Our target is an RNA-binding S4 domain-containing protein from Synechococcaceae, with this sequence: MSAPPLELGLFLKWVAAVDTGGQAKLIIQDGQVLLNGVVETRRRKKLTLGDRITWRGRTWVVGDPLS

Our binder is a nanobody, and it starts out like this: QVQLQESGGGLVQAGGSLRLSCAASGSISSLRSTDWDRQAPGKQRELVATIMRSGIIIYADSVKGRFTISRDNAKNTVYLQMNSLKPEDTAVYYCNALRVLSRTRHVDYWGQGTQVTVSS

This is the structural model for those sequences.
């Protein structure tokens, strides 16, 4: 099974949306991040291929090649 | 509906200081966060600093210790105090804000930007 980071907070660091996992935690717990169009507040939320993460008008899709 | 207008940019020598202002047409106390981003020529827009409604503040590592974000809710204004400026800080600085309407509806507002140029 190939995968980018499987947790929401690690994913936001991995895509360079934020510099650190601590920063990811803060924006997620503040309710700023949408997972598949719904606020997600758990930084360790498990991700699957095709999940859509939105923050500040940017959207990332977990995985290739469909993203 | 919130409109954001940046001001305070300009040309400054390395080591100098500037204070940017972001004036909002509506109440900033209801916004989930207000941020400063910047974009240098040929680079991606990056987060510089954010201040959340809760008072939690985040700085990009590249500006930590040199920049300070603050807000004045009575004036509906967010500030970025930039000290010890370096040529690498040269960019257009954007104010932006997040309003959370519901668990499924976020609205982002962006200002037009203000140019900061730091000469060596």
């Amino acid at each position: 099974m190939s995968a980018p980071p499987l947790e929401l907070g690690l994913f936001l660091k991995w895509v360079a949306a934020v510099d650190t996992g601590g920063q990811a935690k803060l924006i997620i717990q503040d309710g700023q991040v949408l997972l598949n169009g719904v606020v997600e507040t758990r930084r360790r939320k498990k991700l699957t291929l095709g999940d859509r993460i939105t923050w500040r008008g940017r959207t990332w899709v977990v995985g290739d090649p469909l993203s | 509906q919130v409109q954001l207008q940046e001001s305070g940019g300009g040309l400054v020598q390395a080591g100098g200081s500037l204070r940017l202002s972001c004036a909002a047409s509506g109440s900033i106390s209801s916004l989930r966060s207000t941020d400063w981003d910047r974009q240098a020529p040929g680079k991606q827009r990056e987060l510089v600093a954010t201040i959340m409604r809760s008072g939690i503040i985040i700085y990009a590592d590249s500006v930590k210790g040199r920049f300070t974000i603050s807000r004045d809710n009575a004036k509906n204004t967010v500030y970025l105090q930039m000290n010890s400026l370096k040529p690498e800080d040269t960019a257009v600085y954007y104010c932006n804000a997040l309003r959370v309407l519901s668990r499924t509806r976020h609205v982002d507002y962006w200002g037009q930007g203000t140019q900061v140029t730091v000469s060596s």

We number straight along each chain, without an antibody scheme. At one side of the site, the binder's CDR2 lies against a target helix carrying Q23, L26, I27 and D30, while CDR1 meets target D30 and Q32. CDR3 reaches across target loops that include L34, V38 and V39. Nearby, target R56 forms salt bridges with the binder's D35 and D37.

Every structure and outcome here is computed, and none is measured. Each variant is built on the best design so far, which we call the parent sequence.

We begin with Y59K and V100P. Binder Y59, in CDR2, hydrogen-bonds through its backbone to target Q23, and V100, in CDR3, just grazes target G31. In this variant, the predicted interaction is weakened. K59 keeps the backbone bond, but P100 makes no lasting contact. Binder R32 and L47 pick up contacts, while R103 loses its hydrogen bonds to target V39. Proline may be reshaping CDR3, though we cannot separate the swaps.

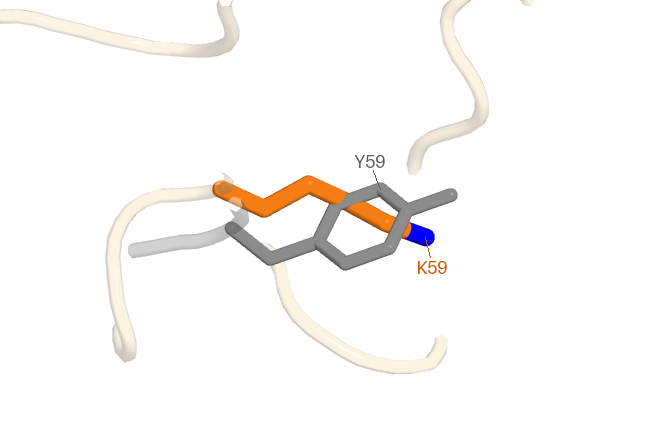
Here is Y59K, old side chain gray and new one orange; target residues are blue in these close-ups, but none is near enough to appear here. These views use one predicted model apiece and draw its polar contacts as dashes; the text goes by what most predictions agree on, which may be fewer bonds.

Next is H106R. This CDR3 histidine rests against target Q32, L34 and V39 and hydrogen-bonds to the backbone of G31 and Q32. Applied to the parent sequence, the swap strongly disfavors predicted binding. No reliable bound arrangement emerges, so we can only infer that arginine is too long for this niche.

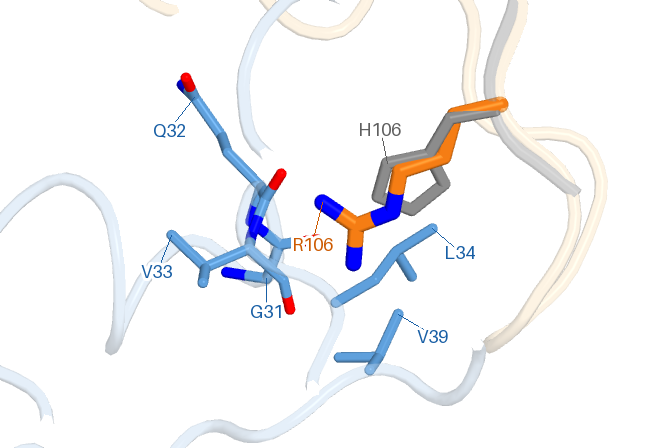
H106R is overlaid on the parent's pose, beside target G31, Q32, V33, L34 and V39.

Now take D35L with I58Y. Binder D35, in CDR1, pairs with target R56, and I58, in CDR2, leans on target Q23 and L26. The computed verdict is a badly impaired binder, with no dependable placement. Losing the charge pair could explain that, and so could crowding the helix with a ring.

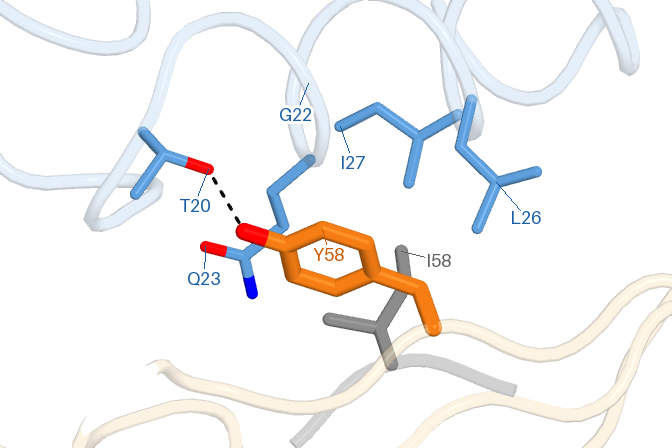
I58Y appears with target T20, G22, Q23, L26 and I27.

We pair H106R with D108N. The histidine sits against target Q32, L34 and V39, while D108, also in CDR3, touches target R56 and hydrogen-bonds to the G57 backbone. The modelled interaction is greatly weakened, and its geometry is uncertain. Since H106R does that alone, we learn little about asparagine.

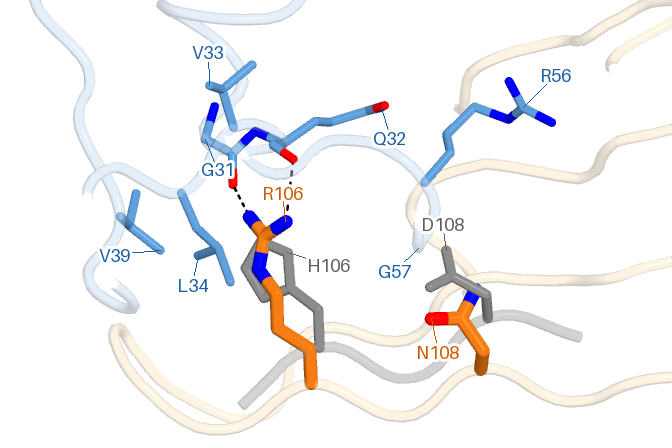
H106R and D108N are shown with target G31, Q32, V33, L34, V39, R56 and G57.

Over in CDR1, we have R32Y. The binder's arginine lies along target D30 and Q32 and hydrogen-bonds to the D30 backbone. This swap is predicted to disfavor binding heavily, and it yields no convincing complex. A stiff, neutral ring probably cannot replace a flexible, positive side chain beside that aspartate.

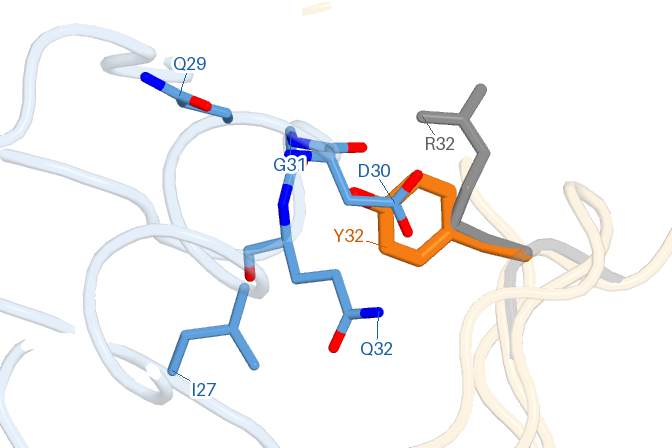
R32Y is laid onto the parent's pose, near target I27, Q29, D30, G31 and Q32.

What about H106Y? Again we replace the histidine that bonds to the backbone of target G31 and Q32, this time with another aromatic residue. The prediction is a severely impaired binder that cannot be placed with confidence. A ring alone seems insufficient; histidine's compact size or its nitrogens may matter.

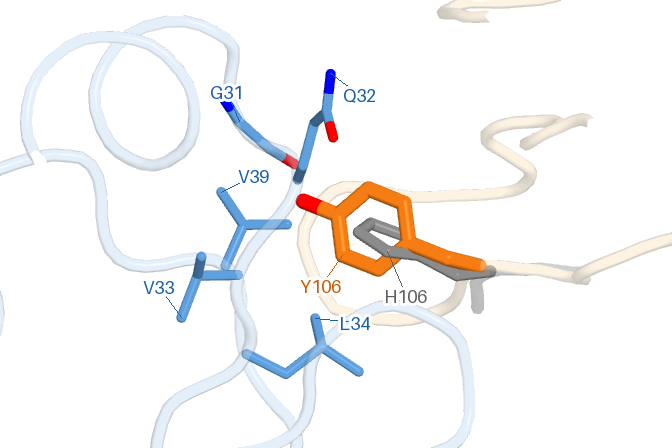
H106Y is superimposed on the parent's pose, with target G31, Q32, V33, L34 and V39.

Consider I58T with R103M. Binder I58 contacts Q23 and L26 on the target helix, and R103, in CDR3, hydrogen-bonds to the backbone of target V39. In this variant, the predicted interaction is much weaker, with no trustworthy structure. Threonine offers less nonpolar surface and methionine lacks arginine's hydrogen-bond donors, so either could be responsible.

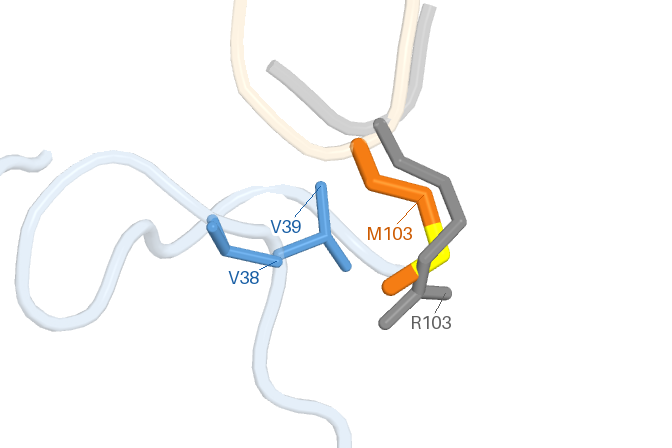
R103M is set on the parent's pose, next to target V38 and V39.

We turn to D108L, replacing the aspartate that lies against target R56 and bonds to the G57 backbone. Applied to the parent sequence, this favors predicted binding. Leucine still rests on R56, although the G57 bond disappears, as does binder H106's bond to target Q32. Plausibly, leucine suits the hydrocarbon stretch of the arginine and avoids the cost of partly burying a charge. We carry D108L forward into the parent sequence.

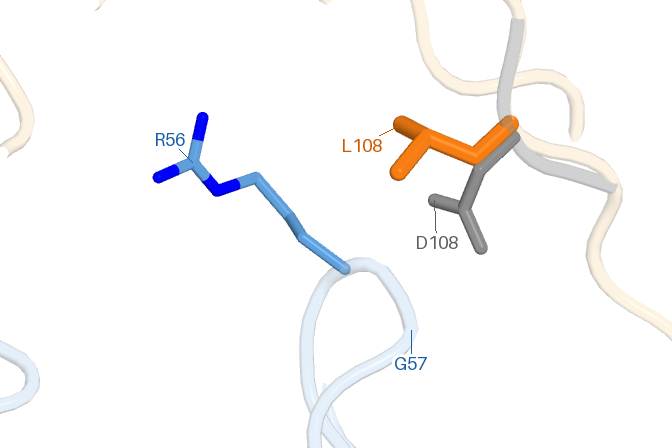
D108L is shown beside target R56 and G57.

On that background come R32Y and M52Y. Binder R32 meets target D30 and Q32, and M52, in CDR2, nestles against target L26, I27 and D30. The computed verdict is a greatly impaired binder with no settled position. R32Y was already damaging alone, so the effect of M52Y stays open.

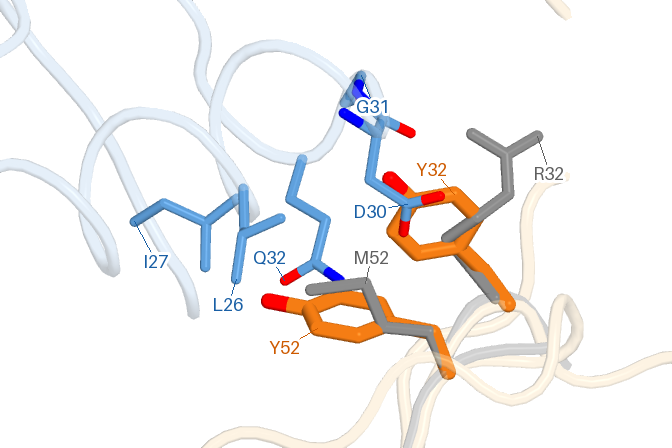
R32Y and M52Y are overlaid on the parent's pose, with target L26, I27, D30, G31 and Q32.

Now we change neighbors in CDR1, with T34I and D35N. T34 has no consistent target contact, while D35 touches target R56 and forms a salt bridge with it. The modelled interaction is sharply weakened, leaving no reliable complex. We might suspect the lost charge, but this pair cannot establish that.

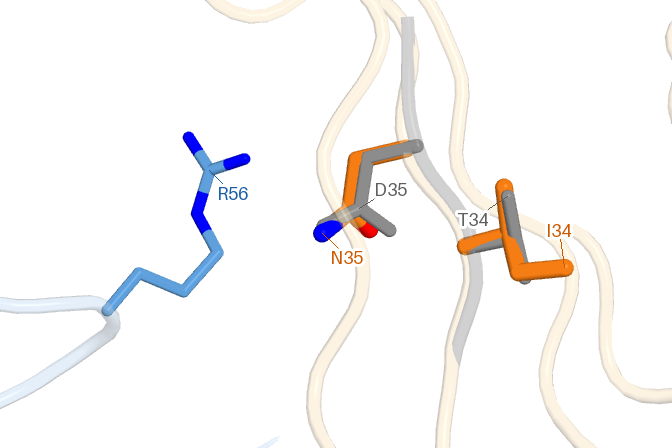
D35N and T34I are laid onto the parent's pose, with target R56.

Here is D35N by itself, putting an amide in place of the acid that pairs with target R56. It strongly disfavors predicted binding, and again the placement is uncertain. So T34I is not needed for the loss. Because asparagine nearly matches aspartate in shape, the negative charge is probably what counts.

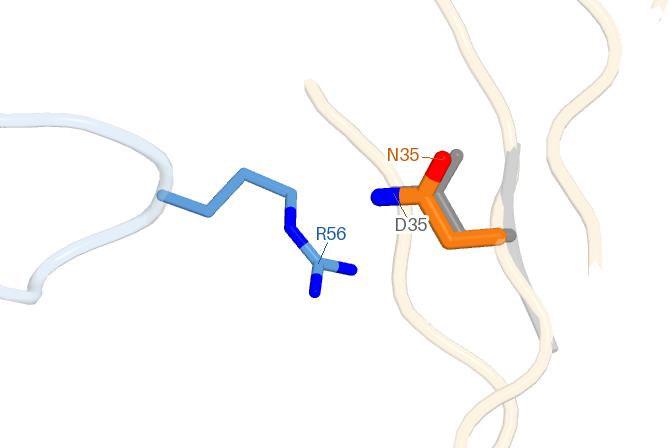
D35N alone is placed on the parent's pose, beside target R56.

Next, N96F changes a CDR3 residue that hydrogen-bonds to target R56 in the current parent. The prediction is a roughly equivalent binder. Phenylalanine lies against R56, and binder L47 joins it there. The new packing may offset the lost bond, and the parent sequence stays as it is.

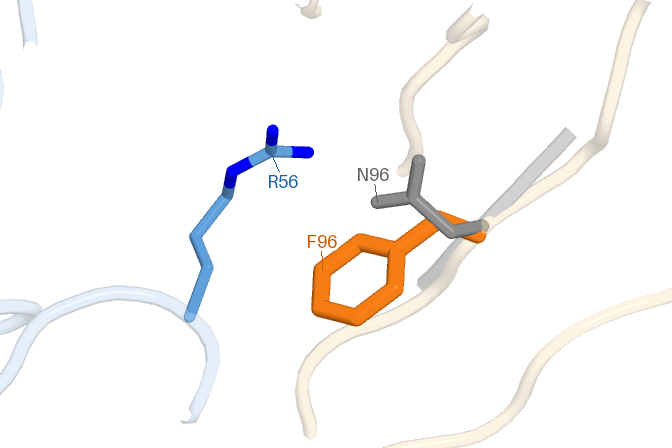
N96F appears next to target R56.

Take R32N with S102L. Binder R32 bonds to the target's D30 backbone and touches Q32, while S102, in CDR3, only brushes target V39. The computed interaction is far weaker, without a credible bound structure. That fits a need for arginine's reach or charge, though S102L may contribute.

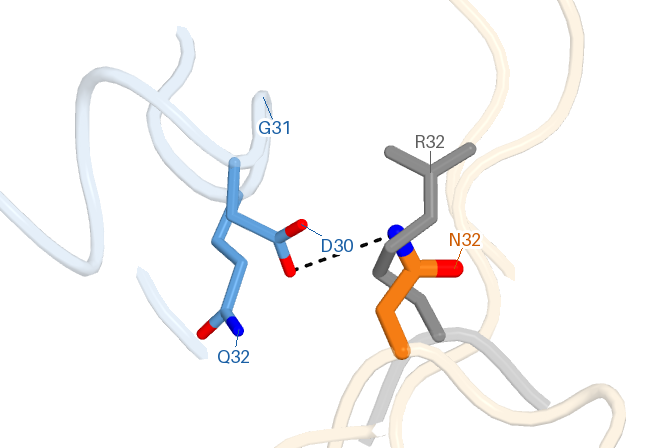
R32N is shown with target D30, G31 and Q32.

One position along CDR1 is S33N, where the serine makes only glancing contact with target Q32. This swap is predicted to disfavor binding strongly. Asparagine skims Q32 just as lightly, and binder H106 even gains packing against target V39. The contacts do not explain this result.

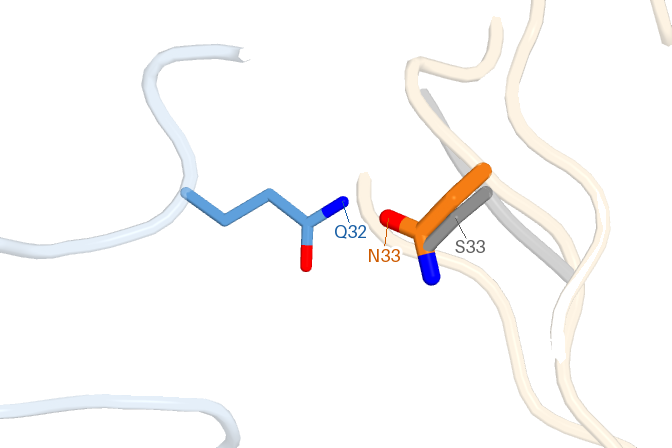
S33N appears beside target Q32.

Now we combine H106I and L108R. In this parent, H106 rests on target Q32 and L34, and L108 on target R56. The computed verdict is an impaired binder. Isoleucine keeps only L34, and the new arginine touches R56, bringing positive charges together. Binder S33 gains a hydrogen bond to target Q32, and binder R103 replaces T104 against target V38. Repulsion and reduced packing are both plausible causes.

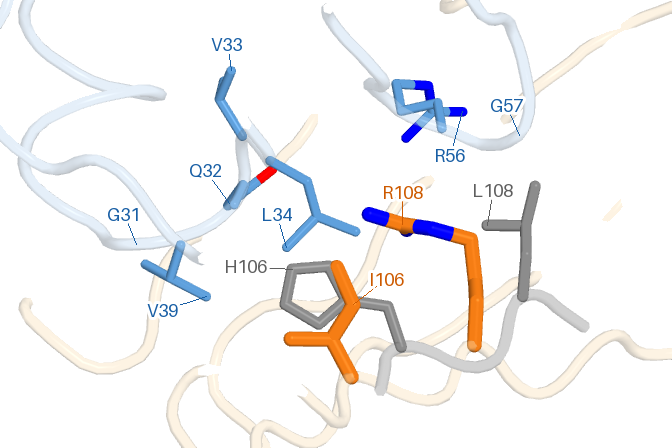
H106I and L108R are shown with target G31, Q32, V33, L34, V39, R56 and G57.

With L108E, an acid replaces the leucine lying against target R56. The predicted interaction is greatly weakened, and no dependable arrangement is found. You might expect a salt bridge, but both acids tried here fare worse than leucine. Perhaps R56, already paired with binder D35 and D37, gains more from neutral packing.

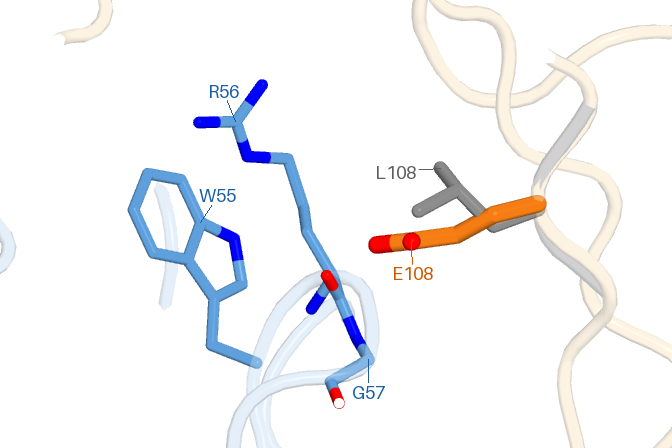
L108E is overlaid on the parent's pose, near target W55, R56 and G57.

Back in CDR2, Y59S changes the residue whose backbone bonds to target Q23. Applied to the parent sequence, it heavily disfavors predicted binding and leaves the complex ill-defined. Serine has the same backbone, so that contact offers no explanation. The ring may help support the nanobody's own structure.

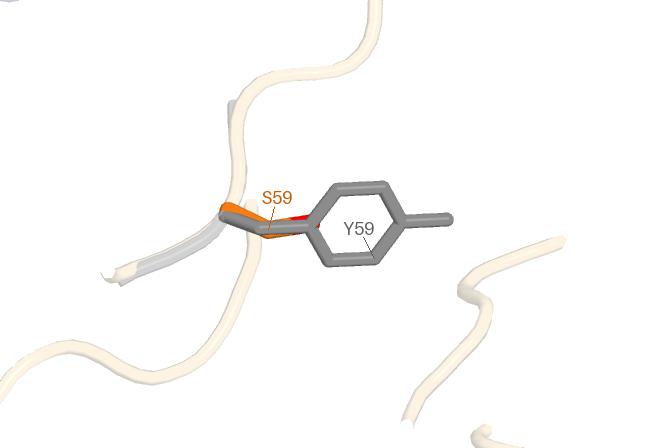
Y59S is laid onto the parent's pose, with no target residue near enough to draw.

Then we have R99K, at a CDR3 position with no persistent target contact. The modelled verdict is an essentially equivalent binder. Lysine also stays clear of the target and keeps the charge, which probably explains the indifference. We retain R99.

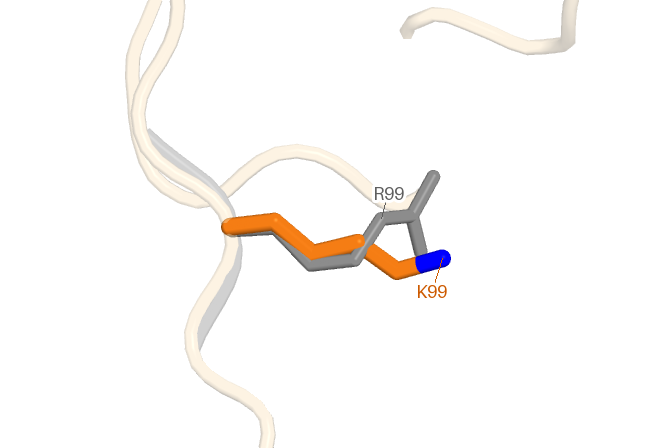
R99K is shown with no target residue close enough to include.

Consider N96G together with L108T. Both binder positions meet target R56, the asparagine by a hydrogen bond and the leucine by packing. In this variant, the predicted interaction is strengthened, and we keep both swaps. Glycine makes no regular contact, while threonine lies against R56 and restores the bond to the target's G57 backbone. The binder's framework W110 now also rests on R56. Threonine may supply packing and a hydrogen bond without a charge, and glycine may make room, but neither swap is tested alone.

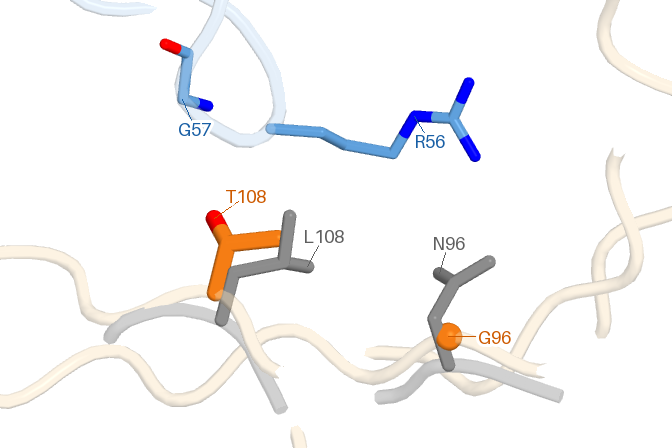
L108T and N96G appear with target R56 and G57.

That variant is our best overall. It differs from the start by N96G and D108T, is predicted to bind far better, and has a confidently modelled interface. Here is its sequence: QVQLQESGGGLVQAGGSLRLSCAASGSISSLRSTDWDRQAPGKQRELVATIMRSGIIIYADSVKGRFTISRDNAKNTVYLQMNSLKPEDTAVYYCGALRVLSRTRHVTYWGQGTQVTVSS

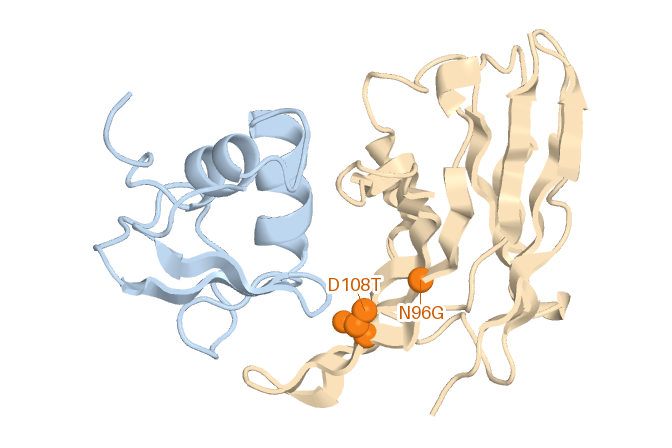
The whole final complex shows the target in pale blue and the binder in pale orange, with side chains that differ from the start as orange spheres.

So what does this target want? Around its R56, the predictions favor an acid at binder position 35, alongside the salt bridge from D37, which was never varied. At 108 they favor an uncharged side chain that can pack, either leucine or, best of all, threonine combined with G96, where W110 joins the contact.

Along the target helix, the favored design keeps the binder's nonpolar M52, I56 and I58, though no variant isolates them. The evidence is more direct for binder R32 beside target D30, and for binder H106 against target Q32 and L34. The predictions also favor leaving S33 and Y59 alone, modest as their contacts look. They argue against neutralizing D35, putting tyrosine at 32, enlarging H106, or placing a charge at 108, even one opposite to the target's arginine.